The target is an ABM domain-containing protein from Vibrio.

Target sequence: MIAVLFEAHAASDKKERYFELAATLKPLLSEIEGFISIERFQSTTDPDKFISLSWWENEAAIQHWKHNVHHQMAQDEGKRDLFSSYTINVLTSVREYRSL

Starting minibinder sequence: NDGNDEEDLEILRPHRGLLPILFEMLILFFPANGPDDEEKTIRFLAKIAAIVLGISEEEAYRQTARFFEENAGDDSYFQIGFKFLEELVKEFAQ

The two are predicted to dock like this:
């Protein structure tokens, strides 16, 4: 399983409207091959910051974005607001422990 | 303010949070479907557009497909898709 950790900031005066839309759009991700789950969390210390954690069956399910997004973000330097607003980490599980 | 760049910037500010969320959807979509499948890209974006604009998926598909045709050229499907999402955010912010 592969995790994708997405970090960004949301505008504070319309945050609820934006997260409502994100929740409405969430089911579209379940149509994507290799997608397992996603959940979004809001920072308790920076209320404008949120993260999303998504789980994918394997690295092949996310392999294409590594090449395309990196190259396109570099080519689209005029879109600095987008690049300065996001952090994406692709993670593998080293070890898992579960209660129950 | 009287139709200045500052007024336009102020209208665009509220969509900063929405644009990251929509961009996340685009990024997560492309790993699974690849960048070369225009029809799948159009279909996915049309579903987003239908929700954002409150229109049928059929109408959203026609609008999305037209946008891709009008923006065809050197841009990749990811780049065209991102431009389309930027336009959607402007409509949603109104």
């Amino acid at each position: 399983m592969i995790a994708v950790l997405f970090e960004a900031h949301a505008a504070s005066d319309k945050k609820e409207r934006y997260f409502e839309l994100a929740a409405t759009l969430k089911p579209l991700l379940s149509e994507i091959e290799g997608f397992i789950s996603i959940e979004r969390f809001q920072s308790t210390t920076d209320p404008d910051k949120f993260i999303s954690l998504s789980w994918w069956e394997n690295e092949a399910a996310i392999q294409h974005w590594k090449h395309n997004v990196h190259h396109q973000m570099a080519q689209d330097e005029g879109k600095r607001d987008l690049f300065s607003s996001y952090t994406i980490n692709v993670l593998t599980s080293v070890r898992e422990y579960r209660s129950l | 303010n009287d139709g200045n760049d500052e007024e336009d910037l102020e209208i665009l500010r509220p969509h900063r949070g929405l644009l990251p969320i929509l961009f996340e959807m685009l990024i997560l979509f492309f790993p699974a479907n690849g960048p070369d499948d225009e029809e799948k890209t159009i279909r996915f974006l049309a579903k987003i557009a239908a929700i954002v604009l409150g229109i049928s998926e059929e109408e959203a598909y026609r609008q999305t497909a037209r946008f891709f045709e009008e923006n065809a050229g050197d841009d990749s499907y990811f780049q065209i898709g991102f431009k389309f999402l930027e336009e959607l955010v402007k409509e949603f912010a109104q």

All structures and binding outcomes described here are computed, not measured.

Bearing the R13F/I27M/I48L substitutions, the binder is predicted to bind the target less strongly than the starting design. Before the change, binder I27 rests against target W65, V69 and I88, binder I48 meets target L25, and binder R13 has no lasting contact. The mutant cannot be placed reliably on the target, so contacts cannot say which substitution is responsible. The starting design remains the parent sequence.

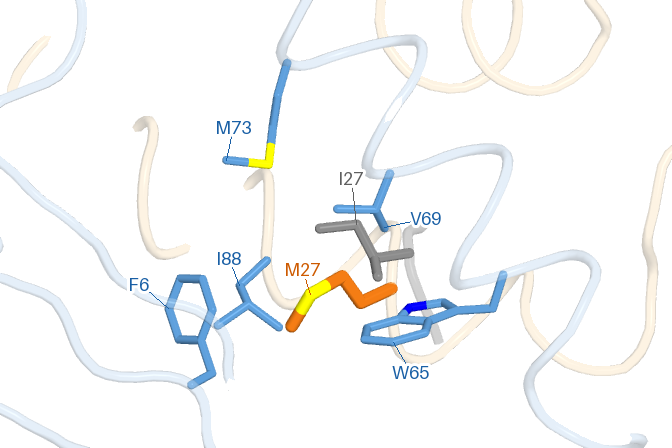
I27M is shown with the old side chain in gray, the new one in orange, and target F6, W65, V69, M73 and I88 in blue. The close-ups each come from a single predicted structure, whose polar contacts are dashed; the description keeps to bonds found in a majority of the models.

Introduced into the parent sequence, L19F/P20F/F82K produces a predicted gain in binding. In binder helix 2, L19 only grazes target Y86, whereas F19 packs against target F83. Binder F20 keeps the proline's contact with target A8 and trades Y86 for A10 and S84. In helix 5, K82 replaces a scarcely engaged phenylalanine, forming a salt bridge with target D76 and lying against F83. Added aromatic packing and the charge pair are both plausible contributors, but their effects are not separated. All three substitutions are carried forward.

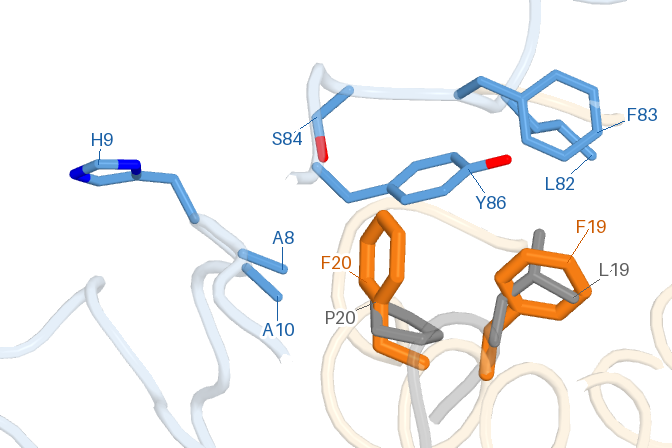
P20F and L19F are shown with target A8, A10, F83, S84 and Y86.

In models of the complex, the I51M/E86D mutant binds less favorably than the parent sequence. M51, in binder helix 3, touches the same target residues as isoleucine: T24, L25 and L28. Binder D86 loses the glutamate's faint contact with target F83. These small differences do not explain the loss, and neither substitution is kept.

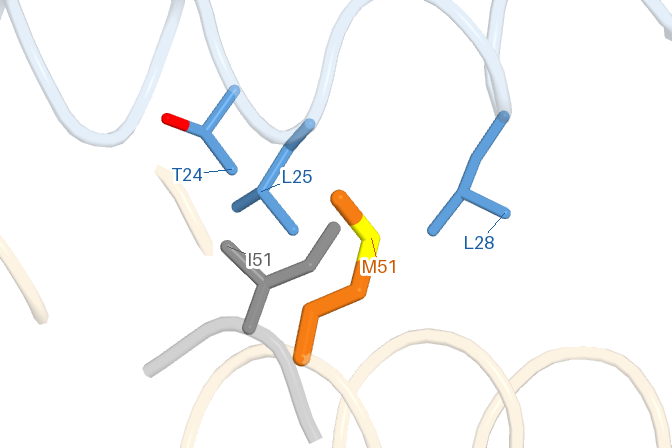
I51M is shown with target T24, L25 and L28.

With the Q79R substitution, the binder has about the same predicted binding strength. Q79, in binder helix 5, hydrogen-bonds to target Q72 and Q75. Arginine lies against both but keeps only the bond to Q75, and it brings a positive charge close to target K79. The extra packing may offset the lost bond and the repulsion. The parent sequence keeps Q79.

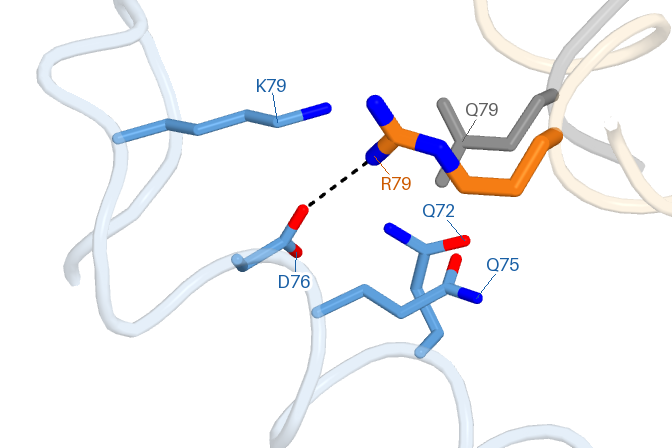
Q79R is shown with target Q72, Q75, D76 and K79.

Placed in the parent sequence, R16G/K82F produces essentially no net change in computed binding. Binder R16 hydrogen-bonds to target S84, while G16 makes a backbone-to-backbone bond with target A11. Binder F82 gives up the salt bridge and instead rests on target Q72 and D76. The salt bridge therefore seems dispensable in this combination, although one substitution could be masking the other. Neither is adopted.

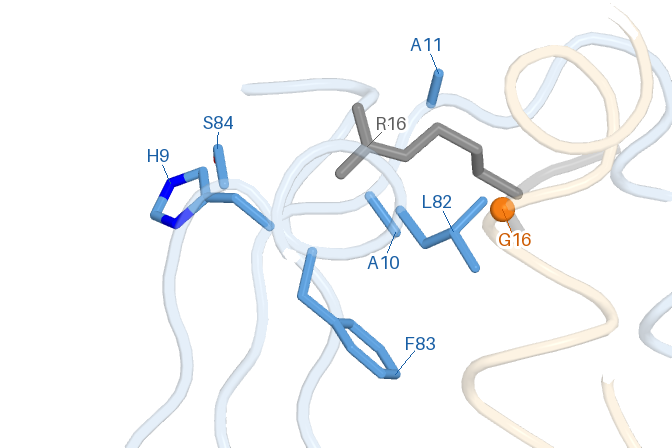
R16G is shown with target A10, A11, L82 and S84.

Modelled with the target, the F20Y/I21V/I27V mutant binds about as favorably as the parent sequence. Binder Y20 still covers target A8 and A10, and exchanges S84 for F6 and F83. Binder V21 retains target Y18 and A22, while the shorter V27 holds target F6 and I88 but loses W65 and V69. Helix 2 appears to tolerate this set of changes, perhaps because each position keeps its aromatic or branched aliphatic character. The parent sequence stays as it is.

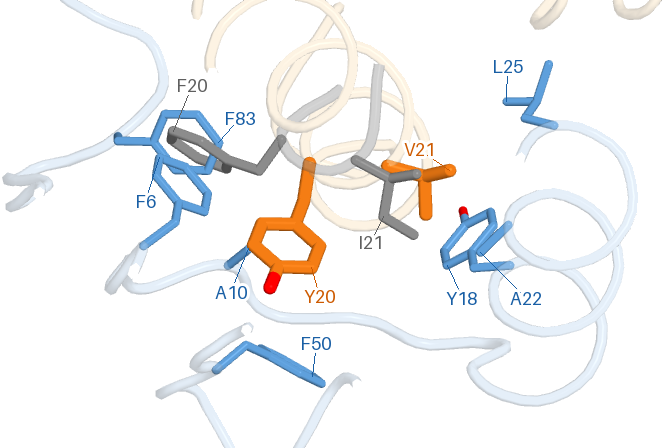
F20Y and I21V are shown with target F6, A10, Y18, A22 and F83.

Carrying L12A/F23D, the binder is expected to bind the target less strongly. In binder helix 1, L12 packs against target L82, which alanine hardly reaches. In helix 2, F23 leans on target Y86, whereas aspartate finds no stable partner. Both substitutions remove nonpolar contact, and placing a carboxylate near aromatic target residues may add a desolvation cost. The pair is dropped.

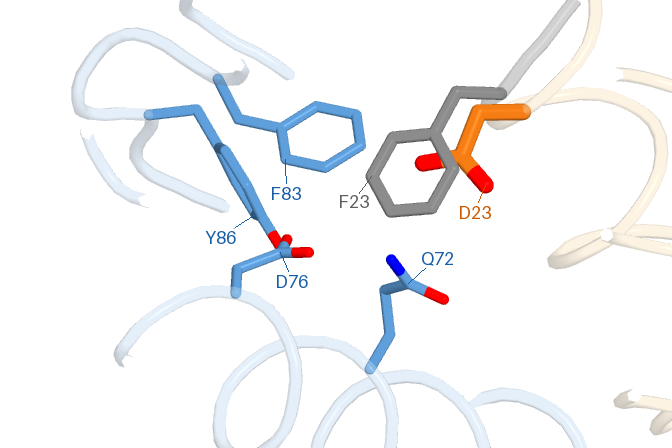
F23D is shown with target Q72, D76, F83 and Y86.

Introducing E24W/I48Y into the parent sequence produces a large predicted loss in binding. Binder E24, in the middle of helix 2, lies against target F6, forms a salt bridge with R40 and hydrogen-bonds to S52. Binder I48 sits on target L25. No dependable bound structure emerges for the mutant. Tryptophan cannot supply the charge pair, and either large ring may crowd the interface, but the loss cannot be assigned to one alone. Both are discarded.

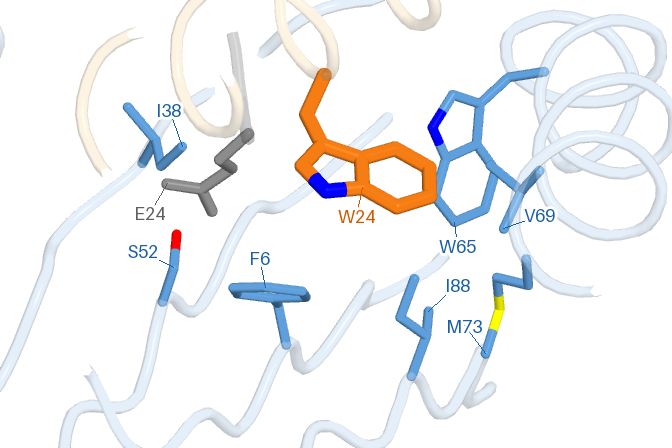
E24W is shown with target F6, I38, S52, W65 and I88.

In the computed complex, the M25V/K47R/Q79T mutant binds less favorably than the parent sequence. Binder M25 spans target L25, L28 and L29, while valine reaches only L29. Binder T79 loses the glutamine's hydrogen bonds to target Q72 and Q75. Binder R47 preserves the lysine's contact with target L28 and its salt bridge to E31, so the two shortened side chains are the likelier causes. None of the three is retained.

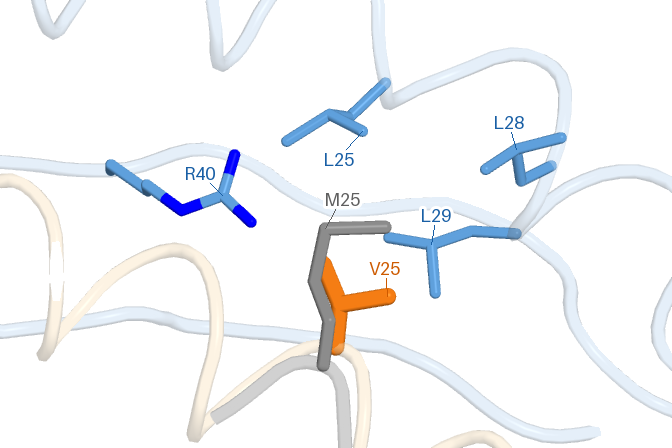
M25V is shown with target L25, L28, L29 and R40.

Bearing F19I/F23M/F92A, the binder has a lower predicted affinity for the target. Binder I19 keeps target F83 and adds L82, binder M23 shifts from target Y86 to F83, and binder A92 loses marginal contacts with target R17 and Y18. Removing three rings may reduce the buried surface. As in the mutant containing F23D, the loss coincides with position 23 leaving target Y86, though neither mutant isolates that change. The parent sequence is unchanged.

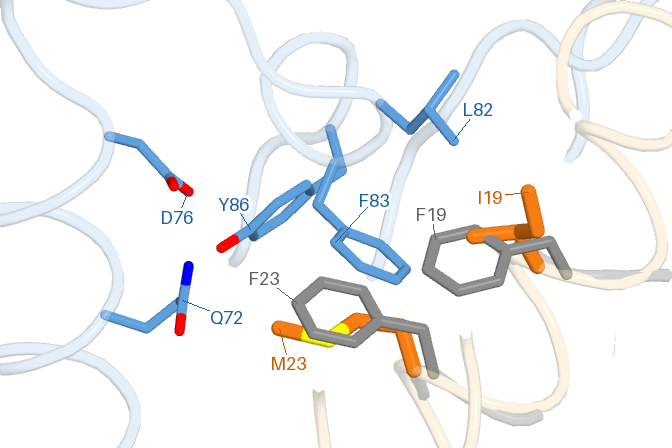
F23M and F19I are shown with target L82, F83 and Y86.

Made in the parent sequence, L18G/I27A/L28G produces a large loss in computed binding. All three positions belong to the hydrophobic face of binder helix 2. Binder L18 meets target Y18 and L21, binder I27 meets target F6, W65, V69 and I88, and binder L28 meets target L29 and W56. The mutant's placement is uncertain, so its contacts are unknown. Truncation probably strips away much of this packing, and the glycines may also destabilize the helix. The substitutions are not kept.

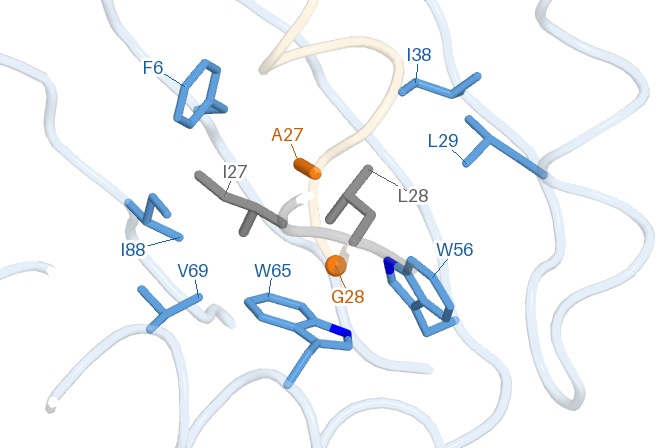
L28G and I27A are shown with the mutant laid onto the earlier design's pose, beside target F6, L29, W56, W65 and I88.

In models of the complex, the P31M mutant binds far more favorably than the parent sequence. P31, near the end of binder helix 2, makes a backbone hydrogen bond to target N68. Methionine instead reaches V4 and I88 on the target's strands and forms a backbone-to-backbone bond with target H64. Nearby, binder L28 gains target V4 and binder A32 gains target W56. This substitution alone accounts for the gain, plausibly because it supplies a long nonpolar side chain and frees the backbone from proline's constraints. P31M joins the parent sequence.

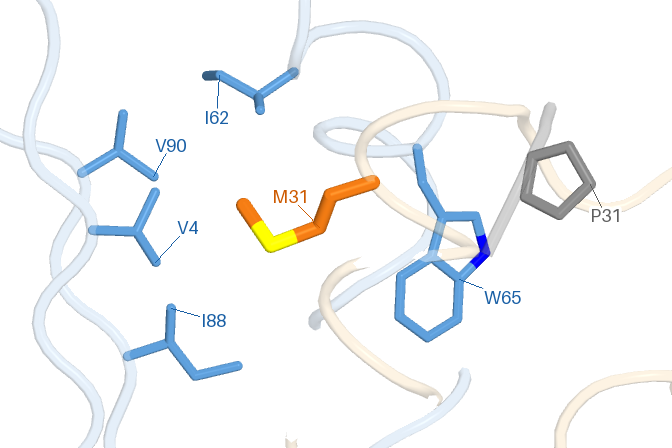
P31M is shown with the old binder laid onto the new pose, beside target V4, I62, W65, I88 and V90.

With R16S/G17L, the binder is predicted to bind the target more strongly. At the start of binder helix 2, G17 only brushes target A11 and Y18, whereas leucine settles among target A10, K15, Y18, F19 and F50. Binder S16 exchanges the arginine's contact with target L82 for packing on A10 and a hydrogen bond to the A11 backbone. Binder M31 loses target V4. Filling the largely aromatic pocket is a likely source of the gain, although serine may share in it. Both substitutions are carried forward.

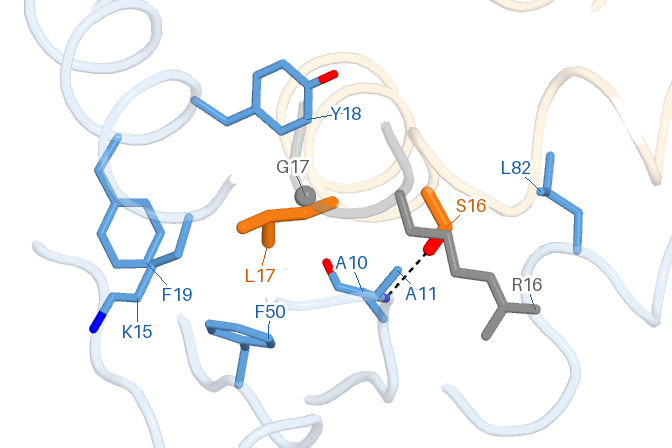
G17L and R16S are shown with target A10, A11, K15, Y18, F19 and F50.

Introduced into the parent sequence, N4D/E24D produces little net change in predicted binding. Binder position 4 makes no persistent contact in either form. Binder D24 keeps the packing on target F6, the salt bridge with R40 and the hydrogen bond to S52. Set beside the mutant containing E24W, this suggests that the carboxylate matters more than its exact reach. The parent sequence retains N4 and E24.

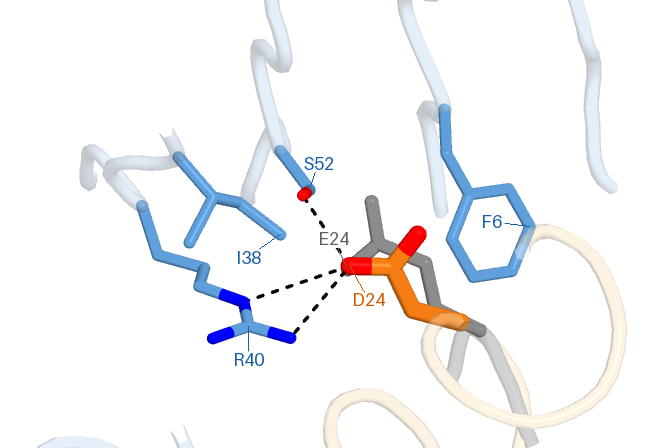
E24D is shown with target F6, I38, R40 and S52.

Modelled with the target, the L9Q/P35F mutant binds about as favorably as the parent sequence. Binder Q9 keeps the leucine's contacts with target D81 and L82 and adds a hydrogen bond to the L82 backbone. In the binder loop after helix 2, F35 trades the proline's contact with target W65 for N68, V69 and Q72. Binder M31 gains packing while binder F30, A32 and F78 lose some, so the changes may cancel. Neither substitution is adopted.

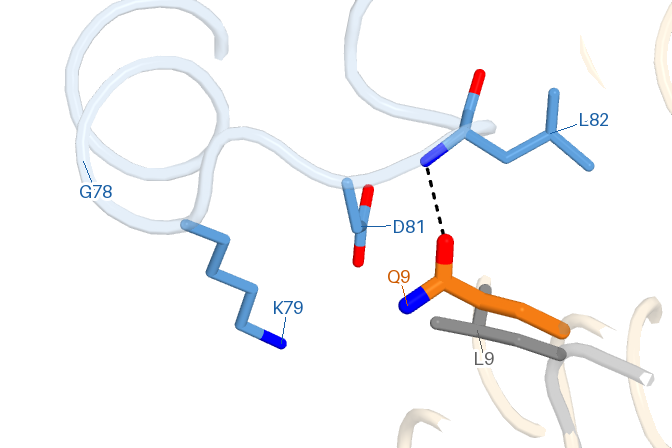
L9Q is shown with target G78, K79, D81 and L82.

Carrying F20I/I51S, the binder is predicted to bind less strongly. Binder I20 keeps the ring's contacts with target F6, A8 and F83 and adds A10. In helix 3, I51 packs against target L25 and L28, whereas serine only skims L21, T24 and L25, and binder I48 also loses target L25. Poorer cover of this leucine-rich surface is the more evident explanation, though losing the ring may contribute. Both substitutions are set aside.

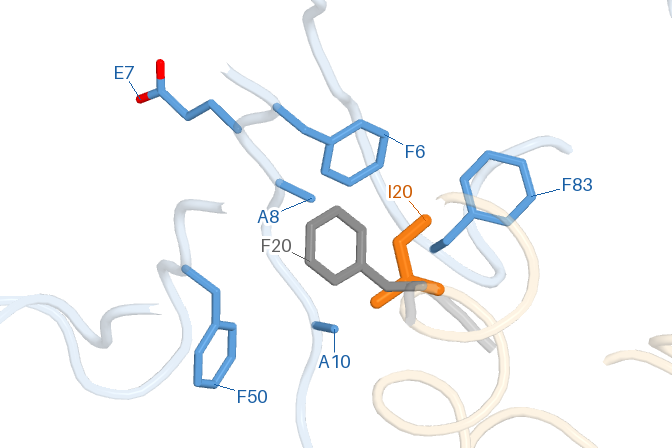
F20I is shown with target F6, A8, A10, F50 and F83.

The best design overall carries R16S/G17L/L19F/P20F/P31M/F82K. It is predicted to bind far better than the starting design, and its interface is modelled with confidence.

Final sequence: NDGNDEEDLEILRPHSLLFFILFEMLILFFMANGPDDEEKTIRFLAKIAAIVLGISEEEAYRQTARFFEENAGDDSYFQIGKKFLEELVKEFAQ

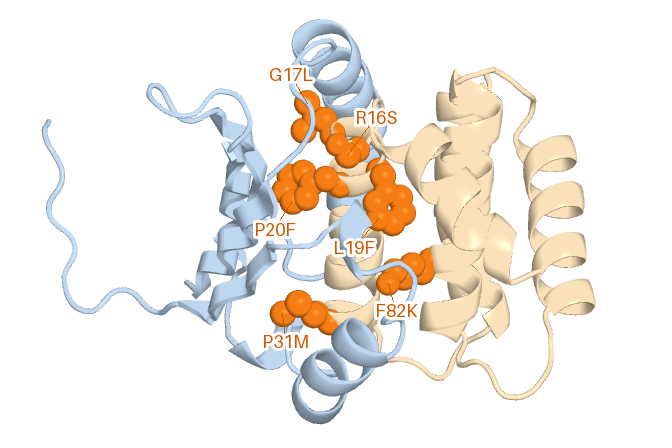
The whole final complex is shown with the target in pale blue, the binder in pale orange, and side chains that differ from the start as orange spheres.

The predictions favor a binder whose helix 2 lays a long hydrophobic face against the target. The clearest preference is for methionine over proline at binder position 31, which in the final model touches target I62 and makes backbone bonds with Q63 and H64. At the other end of the helix, the favored combinations put leucine at 17, among target Y18, F19 and F50, with serine at 16, and aromatic rings at 19 and 20 near target F83. Between the ends, the best models keep nonpolar side chains at binder 18, 21, 25, 27 and 28, phenylalanine at 23, and either glutamate or aspartate at 24 to meet target R40 and S52.

Binder I48 and I51 support this face by covering the patch around target L25 and L28. Binder K47 and K82 pair with target E31 and D76, respectively, although neither salt bridge is shown to be essential. The features to avoid all come from mutants with several substitutions, so they are individually less certain: bulky rings at binder 24 and 48, glycine or alanine at 18, 27 and 28, loss of the ring at 23, and shorter side chains at 25 and 51 that leave the target's leucines uncovered.